Reading a nanobody interface, one set of mutations at a time

The starting design is a 119-residue nanobody set against an antitoxin, a ribbon-helix-helix domain protein of a toxin-antitoxin system from the FCB group of bacteria. Nothing here is measured: every structure and every effect on binding comes from a prediction model.

Target sequence: MNKQMKYLVEGITKDIIAYLMEDNRCDLSTALKEFYNSETFAKLSDESTGLYIESSAYVYEMLKGELKFGEI

Starting nanobody: QVQLVESGGGLVQAGGSLRLSCAASGSTDGWVAVGWYRQAPGKQRELVAAITSFGLPFYADSVKGRFTISRDNAKNTVYLQMNSLKPGDTAVYYCNLLQIRNGKLYEYWGQGTQVTVSS

Backbone model:
């Protein structure tokens, strides 16, 4: 992962962890585990997807969709 | 397996500082975050700070501005610099590591180090 991609992924990660804690009223530990265990994170960290150039809001909508489909 | 060893705890007067170390050994490939938790007698364990493999830090509101988490890439070690310590910071501090391996999340804990802040 090149330096620019790492920087973008870090910025998105910071925002998503904050969003999860606010929306789910969960602690930092739970948010970290939820995000790092997700397919959304796997795609974000995969250079071939290009997801790391998208907005944090866009990536967070993907994550919410993934978690919602994990229900029921 | 990953093994975590905490050090740097001790007795300190209120207003003082301590630096905790968490040395990681074993199969650490795929680690994504290291966190410091604390547990005081009669209370639940709480996360006070974490740092990602990219170097992004997170802090609990109760320690923001006083504690700084950092890492030494060469030593596989994560530090917690604790400044302006208060009696309420008295606890056993535990290091925690999160690792992704084969698409699964693993969690490891150290043995803990005692921090005692006297008034």
């Amino acid at each position: 992962m090149n330096k620019q991609m790492k920087y973008l992924v870090e910025g998105i990660t910071k925002d998503i962890i904050a969003y999860l804690m606010e929306d789910n009223r969960c602690d930092l530990s739970t948010a970290l585990k939820e995000f790092y265990n997700s397919e959304t994170f796997a795609k974000l960290s995969d250079e071939s997807t290009g997801l790391y150039i998208e907005s944090s809001a866009y990536v967070y909508e993907m994550l919410k969709g993934e978690l919602k489909f994990g229900e029921i | 397996q990953v093994q975590l060893v905490e050090s740097g705890g001790g007795l300190v007067q209120a207003g003082g500082s301590l630096r905790l170390s968490c040395a990681a050994s074993g199969s650490t490939d795929g680690w994504v975050a290291v966190g410091w938790y604390r547990q005081a007698p009669g209370k639940q364990r709480e996360l006070v700070a974490a740092i990602t493999s990219f170097g992004l830090p997170f802090y609990a509101d109760s320690v923001k501005g006083r504690f700084t988490i950092s890492r030494d890439n060469a030593k596989n070690t994560v530090y917690l610099q604790m400044n302006s310590l208060k009696p309420g910071d008295t606890a056993v501090y535990y290091c925690n590591l999160l690792q992704i391996r084969n698409g699964k999340l693993y969690e490891y804990w150290g043995q803990g180090t005692q921090v005692t802040v006297s008034s």

Numbering is sequential along each chain, not an antibody scheme. The nanobody sits on a helical surface. Its CDR2 loop lays Phe54 on target Glu10, Leu56 on target Lys14, and Phe58 on target Ile17 and Leu28. Val32 in CDR1 and Ile100 in CDR3 meet target Tyr36. Also in CDR3, Leu98 rests on target Leu32, while Leu105 packs against target Lys33 and Glu107 forms a salt bridge with it. Framework Tyr37 hydrogen-bonds to target Ser29. This design is the first lead, and each step mutates the current lead.

Step 1. If the binder is mutated from valine 32 to tyrosine and leucine 105 to tyrosine, it is predicted to bind far less strongly. The model finds no reliable placement for it. Two aliphatic side chains, resting on target Tyr36 and Lys33, become large rings. Crowding is plausible, but either mutation could be responsible.

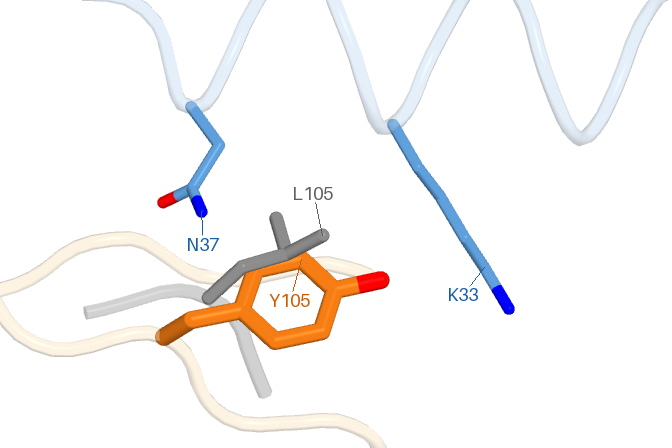
Leucine 105 to tyrosine near target Lys33 and Asn37, with the old side chain gray, the new one orange and target residues blue, as in all close-ups. Throughout, dashed lines are the polar contacts of just the one model drawn; only those that persist from model to model count as bonds in the text.

Step 2. By the model's reckoning, the glutamate 107 to tyrosine variant is a far weaker binder than the current lead. No dependable complex emerges. A neutral ring cannot replace the salt bridge to target Lys33, and since this mutation comes alone, it suggests that the charge pair matters.

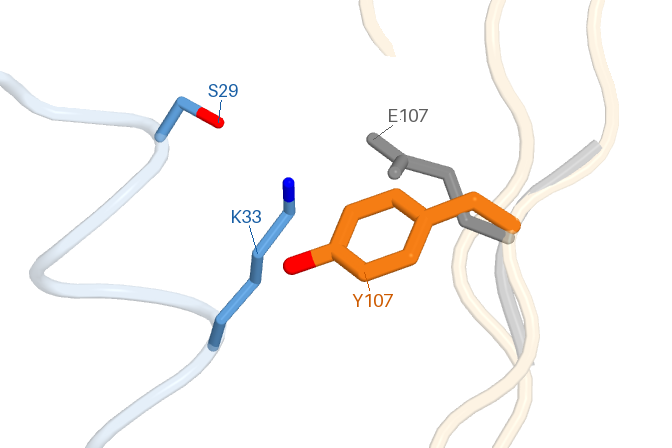
Glutamate 107 to tyrosine, overlaid on the earlier pose, with target Ser29 and Lys33.

Step 3. From what the model says, phenylalanine 54 to arginine with leucine 105 to phenylalanine likely diminishes binding greatly. Arginine might seem a natural partner for target Glu10, where Phe54 rests, but target Lys6 and Lys14 are nearby, and position 105 again gains a ring. With the docking uncertain, neither explanation can be checked.

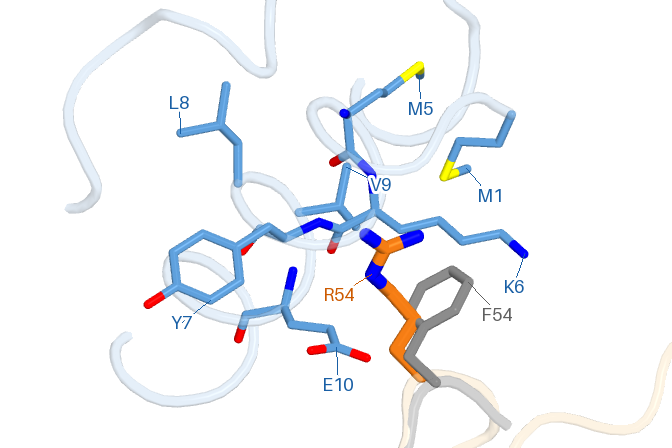
Phenylalanine 54 to arginine, overlaid on the earlier pose, with target residues including Lys6, Val9 and Glu10.

Step 4. Relative to the current lead, phenylalanine 58 to tyrosine with leucine 105 to proline makes the predicted interaction far weaker. The binder's position is again unresolved. A hydroxyl may suit the oily patch of target Ile17 and Leu28 poorly, and proline may distort CDR3. The starting design still leads.

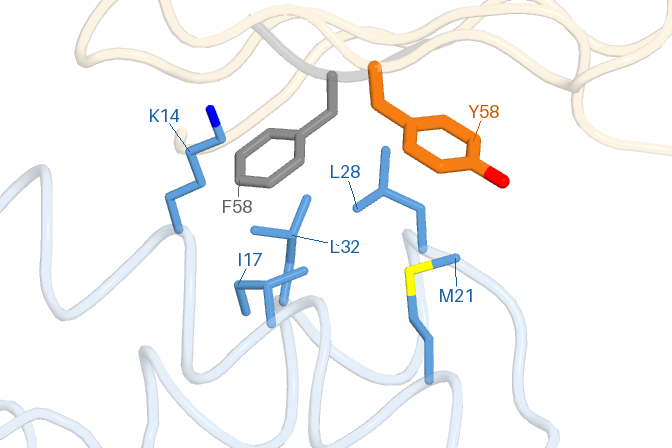
Phenylalanine 58 to tyrosine among target Lys14, Ile17, Met21, Leu28 and Leu32.

Step 5. The next mutation, leucine 56 to glutamate, outperforms the current lead by a wide margin in the prediction. One might expect a salt bridge to target Lys14, where the leucine packed, yet Glu56 makes no lasting contact. Instead the binder shifts, and its Phe54 gains target Ile17, Leu32 and Tyr36. The benefit probably comes from this better seating of the ring. The variant becomes the current lead.

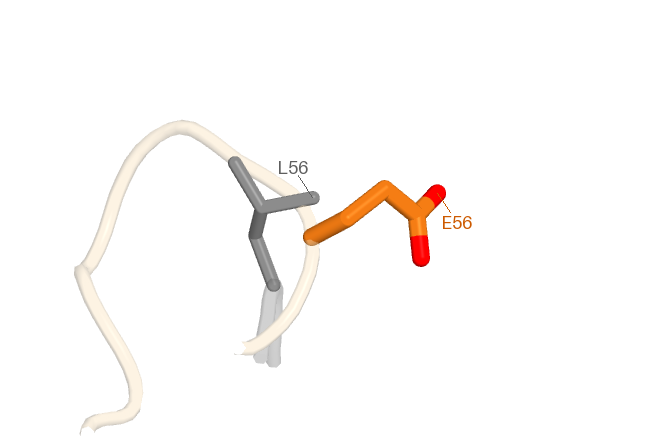
Leucine 56 to glutamate, with the old binder overlaid on the new pose and no target residue near enough to draw.

Step 6. Here alanine 33 to valine with serine 53 to aspartate lowers predicted binding. Both original residues only graze the target. Val33 now packs on target Tyr36, and Asp53 makes a salt bridge to target Lys6 and a backbone hydrogen bond to Glu10. As the binder shifts, its Glu56 also pairs with target Lys14, but Phe54 loses target Thr13, Lys14 and Ile17. The lost packing may outweigh the new polar contacts.

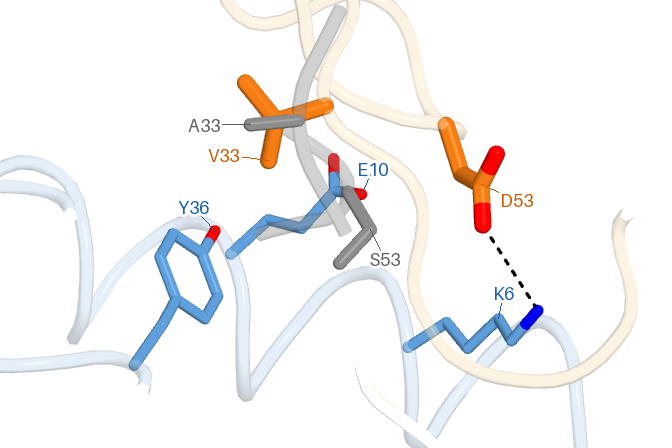
Serine 53 to aspartate and alanine 33 to valine, with the old binder overlaid on the new pose, near target Lys6, Glu10 and Tyr36.

Step 7. If the mutations are serine 53 to aspartate, phenylalanine 54 to glycine and phenylalanine 58 to leucine, the binder is expected to hold far less strongly. In a shifted pose, Asp53 finds no steady partner, and Gly54 trades the ring's broad packing for a backbone hydrogen bond to target Glu10. Leu58 still meets target Leu28, and Glu56 pairs with target Lys14. Removing both rings may leave too little hydrophobic surface.

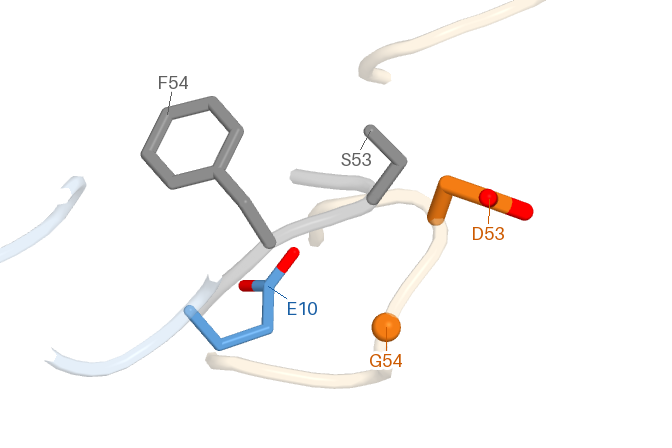
Phenylalanine 54 to glycine and serine 53 to aspartate, with the old binder overlaid on the new pose, beside target Glu10.

Step 8. The model rates the variant with valine 32 to arginine, threonine 52 to arginine and glycine 55 to tyrosine a far weaker binder than the current lead. It cannot be docked with any certainty. Val32 sat on target Tyr36, while Thr52 and Gly55 only brushed target Leu28 and Lys14. Three much larger side chains may simply not fit.

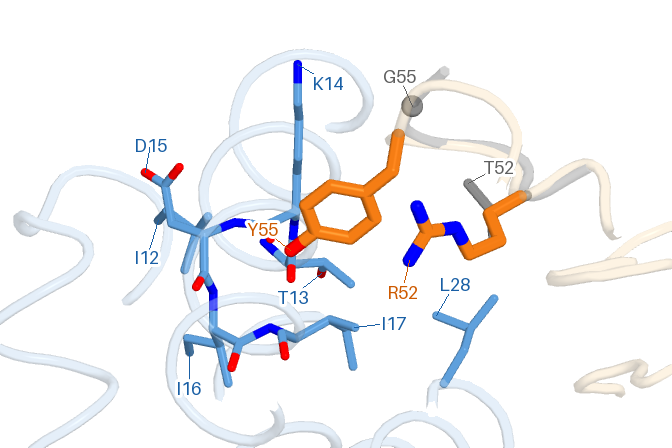
Glycine 55 to tyrosine and threonine 52 to arginine, overlaid on the earlier pose, near target Thr13, Lys14, Ile17 and Leu28.

Step 9. According to the model, leucine 105 to glutamine with glutamate 107 to tryptophan likely weakens binding sharply. No trustworthy arrangement appears. A polar side chain replaces the leucine that lay across target Lys33, Tyr36 and Asn37, and the salt bridge to Lys33 becomes impossible, which recalls step 2.

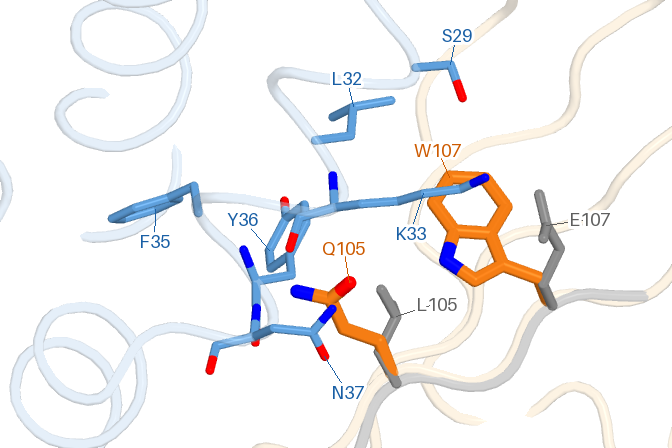
Leucine 105 to glutamine and glutamate 107 to tryptophan, overlaid on the earlier pose, near target Lys33, Tyr36 and Asn37.

Step 10. Compared with the current lead, threonine 52 to glycine with isoleucine 100 to tyrosine makes the modelled interaction weaker. The binder adopts a different pose, with Gly52 skimming target Tyr36. Where Ile100 packed on target Tyr36 and Phe41, Tyr100 lies on target Asn37 and hydrogen-bonds to Glu39, perhaps a poor exchange for two aromatic partners. The step 5 design still leads.

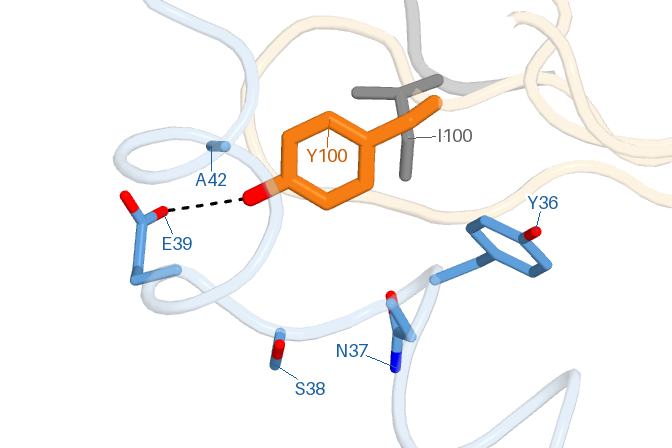
Isoleucine 100 to tyrosine, with the old binder overlaid on the new pose, near target Tyr36, Asn37 and Glu39.

Step 11. The pairing of phenylalanine 54 to glycine with glutamate 56 to leucine outperforms the current lead in the prediction, and replaces it. The ring's packing goes and the binder shifts. The Gly54 backbone and Thr52 both hydrogen-bond to target Glu10, and Leu56 returns to target Lys14. Binder Val32 gains target Phe41 and Leu47 gains Ser29, though Leu98 leaves target Leu32 and Leu105 leaves Tyr36. This design differs from the start only by Gly54, so glycine is favored in that background, probably because it lets the loop approach Glu10. Its different fate in step 7 suggests that the neighbors matter.

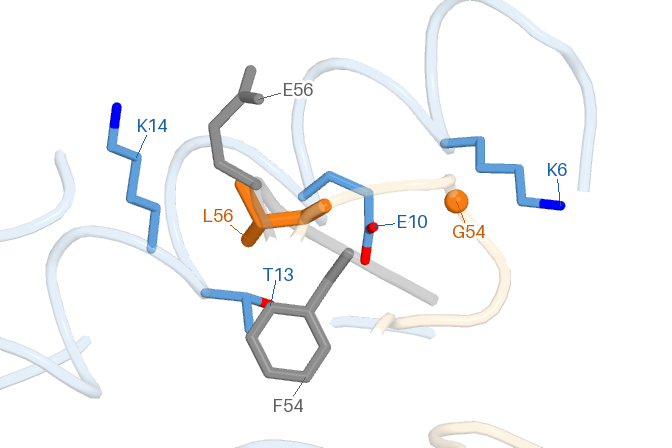
Phenylalanine 54 to glycine and glutamate 56 to leucine, with the old binder overlaid on the new pose, near target Lys6, Glu10, Thr13 and Lys14.

Step 12. Here threonine 52 to asparagine with leucine 56 to serine lowers computed binding steeply. The model settles on no clear complex. Asparagine may not reproduce the hydrogen bond to target Glu10, and serine is too short and polar to cover target Lys14 as leucine does.

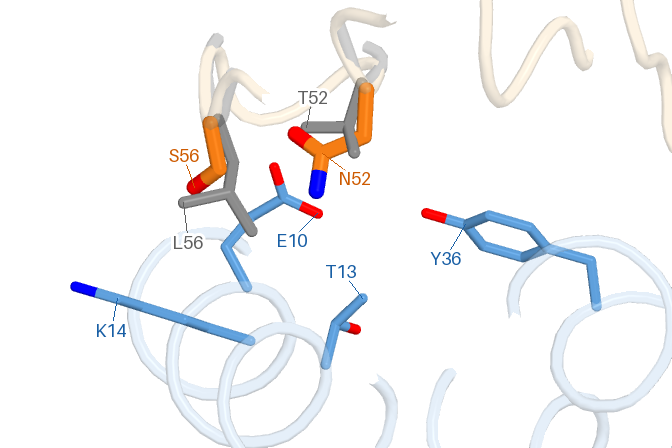
Threonine 52 to asparagine and leucine 56 to serine, overlaid on the earlier pose, with target Glu10, Thr13, Lys14 and Tyr36.

Step 13. If the binder takes glycine 55 to serine, leucine 105 to isoleucine and glutamate 107 to arginine, it is predicted to bind far less strongly. Its placement becomes unreliable. Gly55 only grazed target Glu10, and Leu105 rested on target Lys33 and Asn37. The likeliest cause is Arg107, which would repel its former partner Lys33, though the other mutations may contribute.

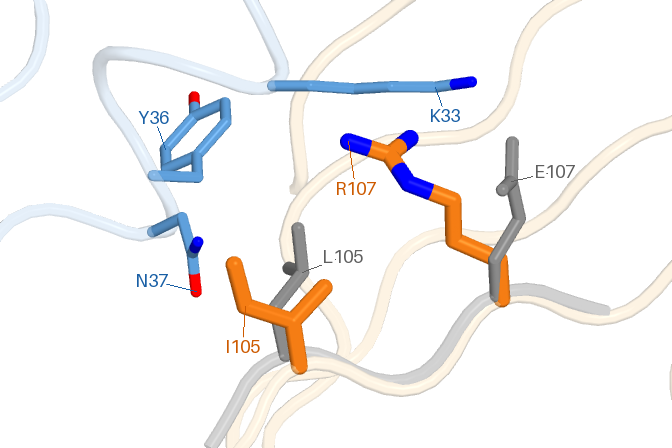
Leucine 105 to isoleucine and glutamate 107 to arginine, overlaid on the earlier pose, with target Lys33, Tyr36 and Asn37.

Step 14. By the model's reckoning, the variant with serine 53 to aspartate, glutamine 99 to lysine and isoleucine 100 to proline is a stronger binder than the current lead. Asp53 turns a faint contact with target Lys6 into a salt bridge, despite lying near the like-charged Glu10. Position 99 has no steady contact before or after, and Pro100 loosens the packing on target Tyr36 and Phe41. Binder Leu98 leaves target Lys33, but Glu107 now packs on it, and Leu105 regains target Tyr36 and adds a backbone hydrogen bond to Asn37. Proline may reshape the loop, although no single mutation can be credited. All three are carried forward.

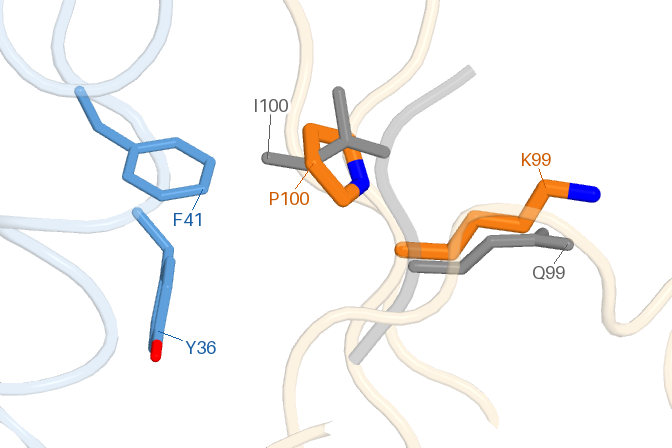
Isoleucine 100 to proline and glutamine 99 to lysine, with target Tyr36 and Phe41.

Step 15. From what the model says, aspartate 53 to serine with phenylalanine 58 to isoleucine likely diminishes binding greatly. The salt bridge to target Lys6 disappears, as does the Gly54 hydrogen bond to target Glu10. Phe58 spanned target Lys14, Ile17, Leu28 and Leu32, whereas Ile58 reaches only Leu28. Both losses could matter.

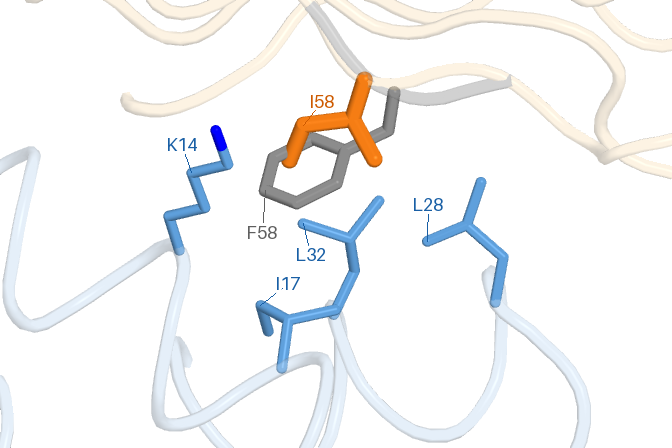
Phenylalanine 58 to isoleucine, with target Lys14, Ile17, Leu28 and Leu32.

Step 16. Relative to the current lead, aspartate 53 to threonine with leucine 105 to tyrosine makes the predicted interaction far weaker. Thr53 has no stable contact, and target Lys6 now lies near the binder's like-charged Arg71. Tyr105 keeps target Lys33 and Asn37 but loses Tyr36 and the backbone hydrogen bond. Binder Val32 also leaves target Phe41, and Phe58 leaves Lys14, so the damage may spread beyond the mutated sites.

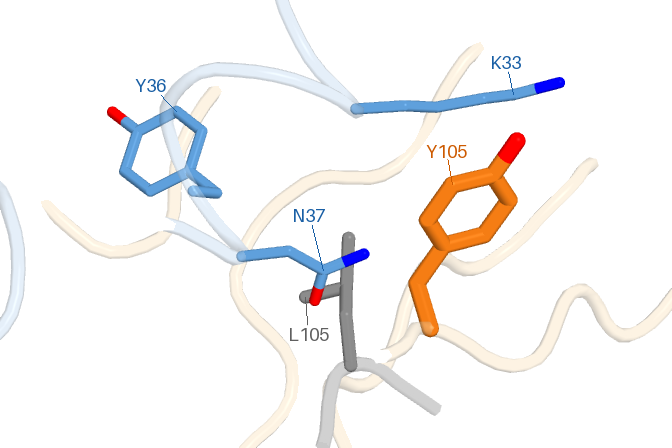
Leucine 105 to tyrosine, with target Lys33, Tyr36 and Asn37.

The best design overall is that of step 14, which carries Asp53, Gly54, Lys99 and Pro100. It is predicted to bind far better than the start, with an interface the model is confident about.

Final nanobody: QVQLVESGGGLVQAGGSLRLSCAASGSTDGWVAVGWYRQAPGKQRELVAAITDGGLPFYADSVKGRFTISRDNAKNTVYLQMNSLKPGDTAVYYCNLLKPRNGKLYEYWGQGTQVTVSS

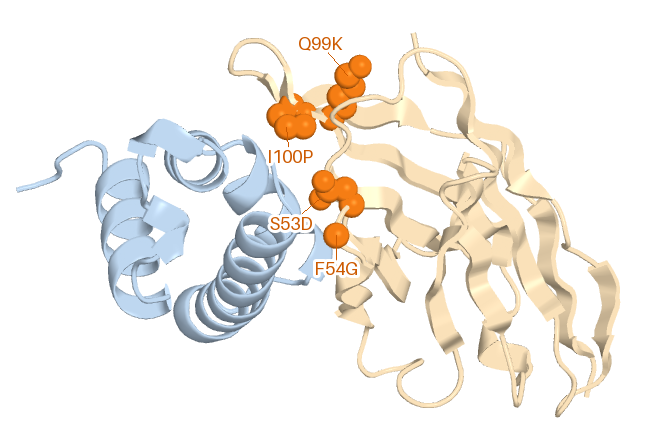
The whole final complex, with the target pale blue, the binder pale orange and side chains that differ from the start as orange spheres.

What does this target want? The predictions favor an acid at binder position 107 for target Lys33 and, in the final setting, another at 53 for target Lys6. Target Glu10 is best served by Thr52 and the backbone of a glycine at 54. Hydrophobic side chains supply most of the rest: Leu56 over target Lys14, the Phe58 ring across Ile17, Leu28 and Leu32, Val32 against Tyr36 and Phe41, and Leu105 along Lys33, Tyr36 and Asn37. Framework Tyr37 and Leu47 hold the area around target Ser29.

The predictions argue against removing the charge at binder position 107, placing bulky residues at 32, or replacing Phe58 or Leu105, although only the first is tested alone. They also favor choosing positions 54 and 56 together, since glutamate at 56 helps beside phenylalanine, while the best design pairs leucine with glycine.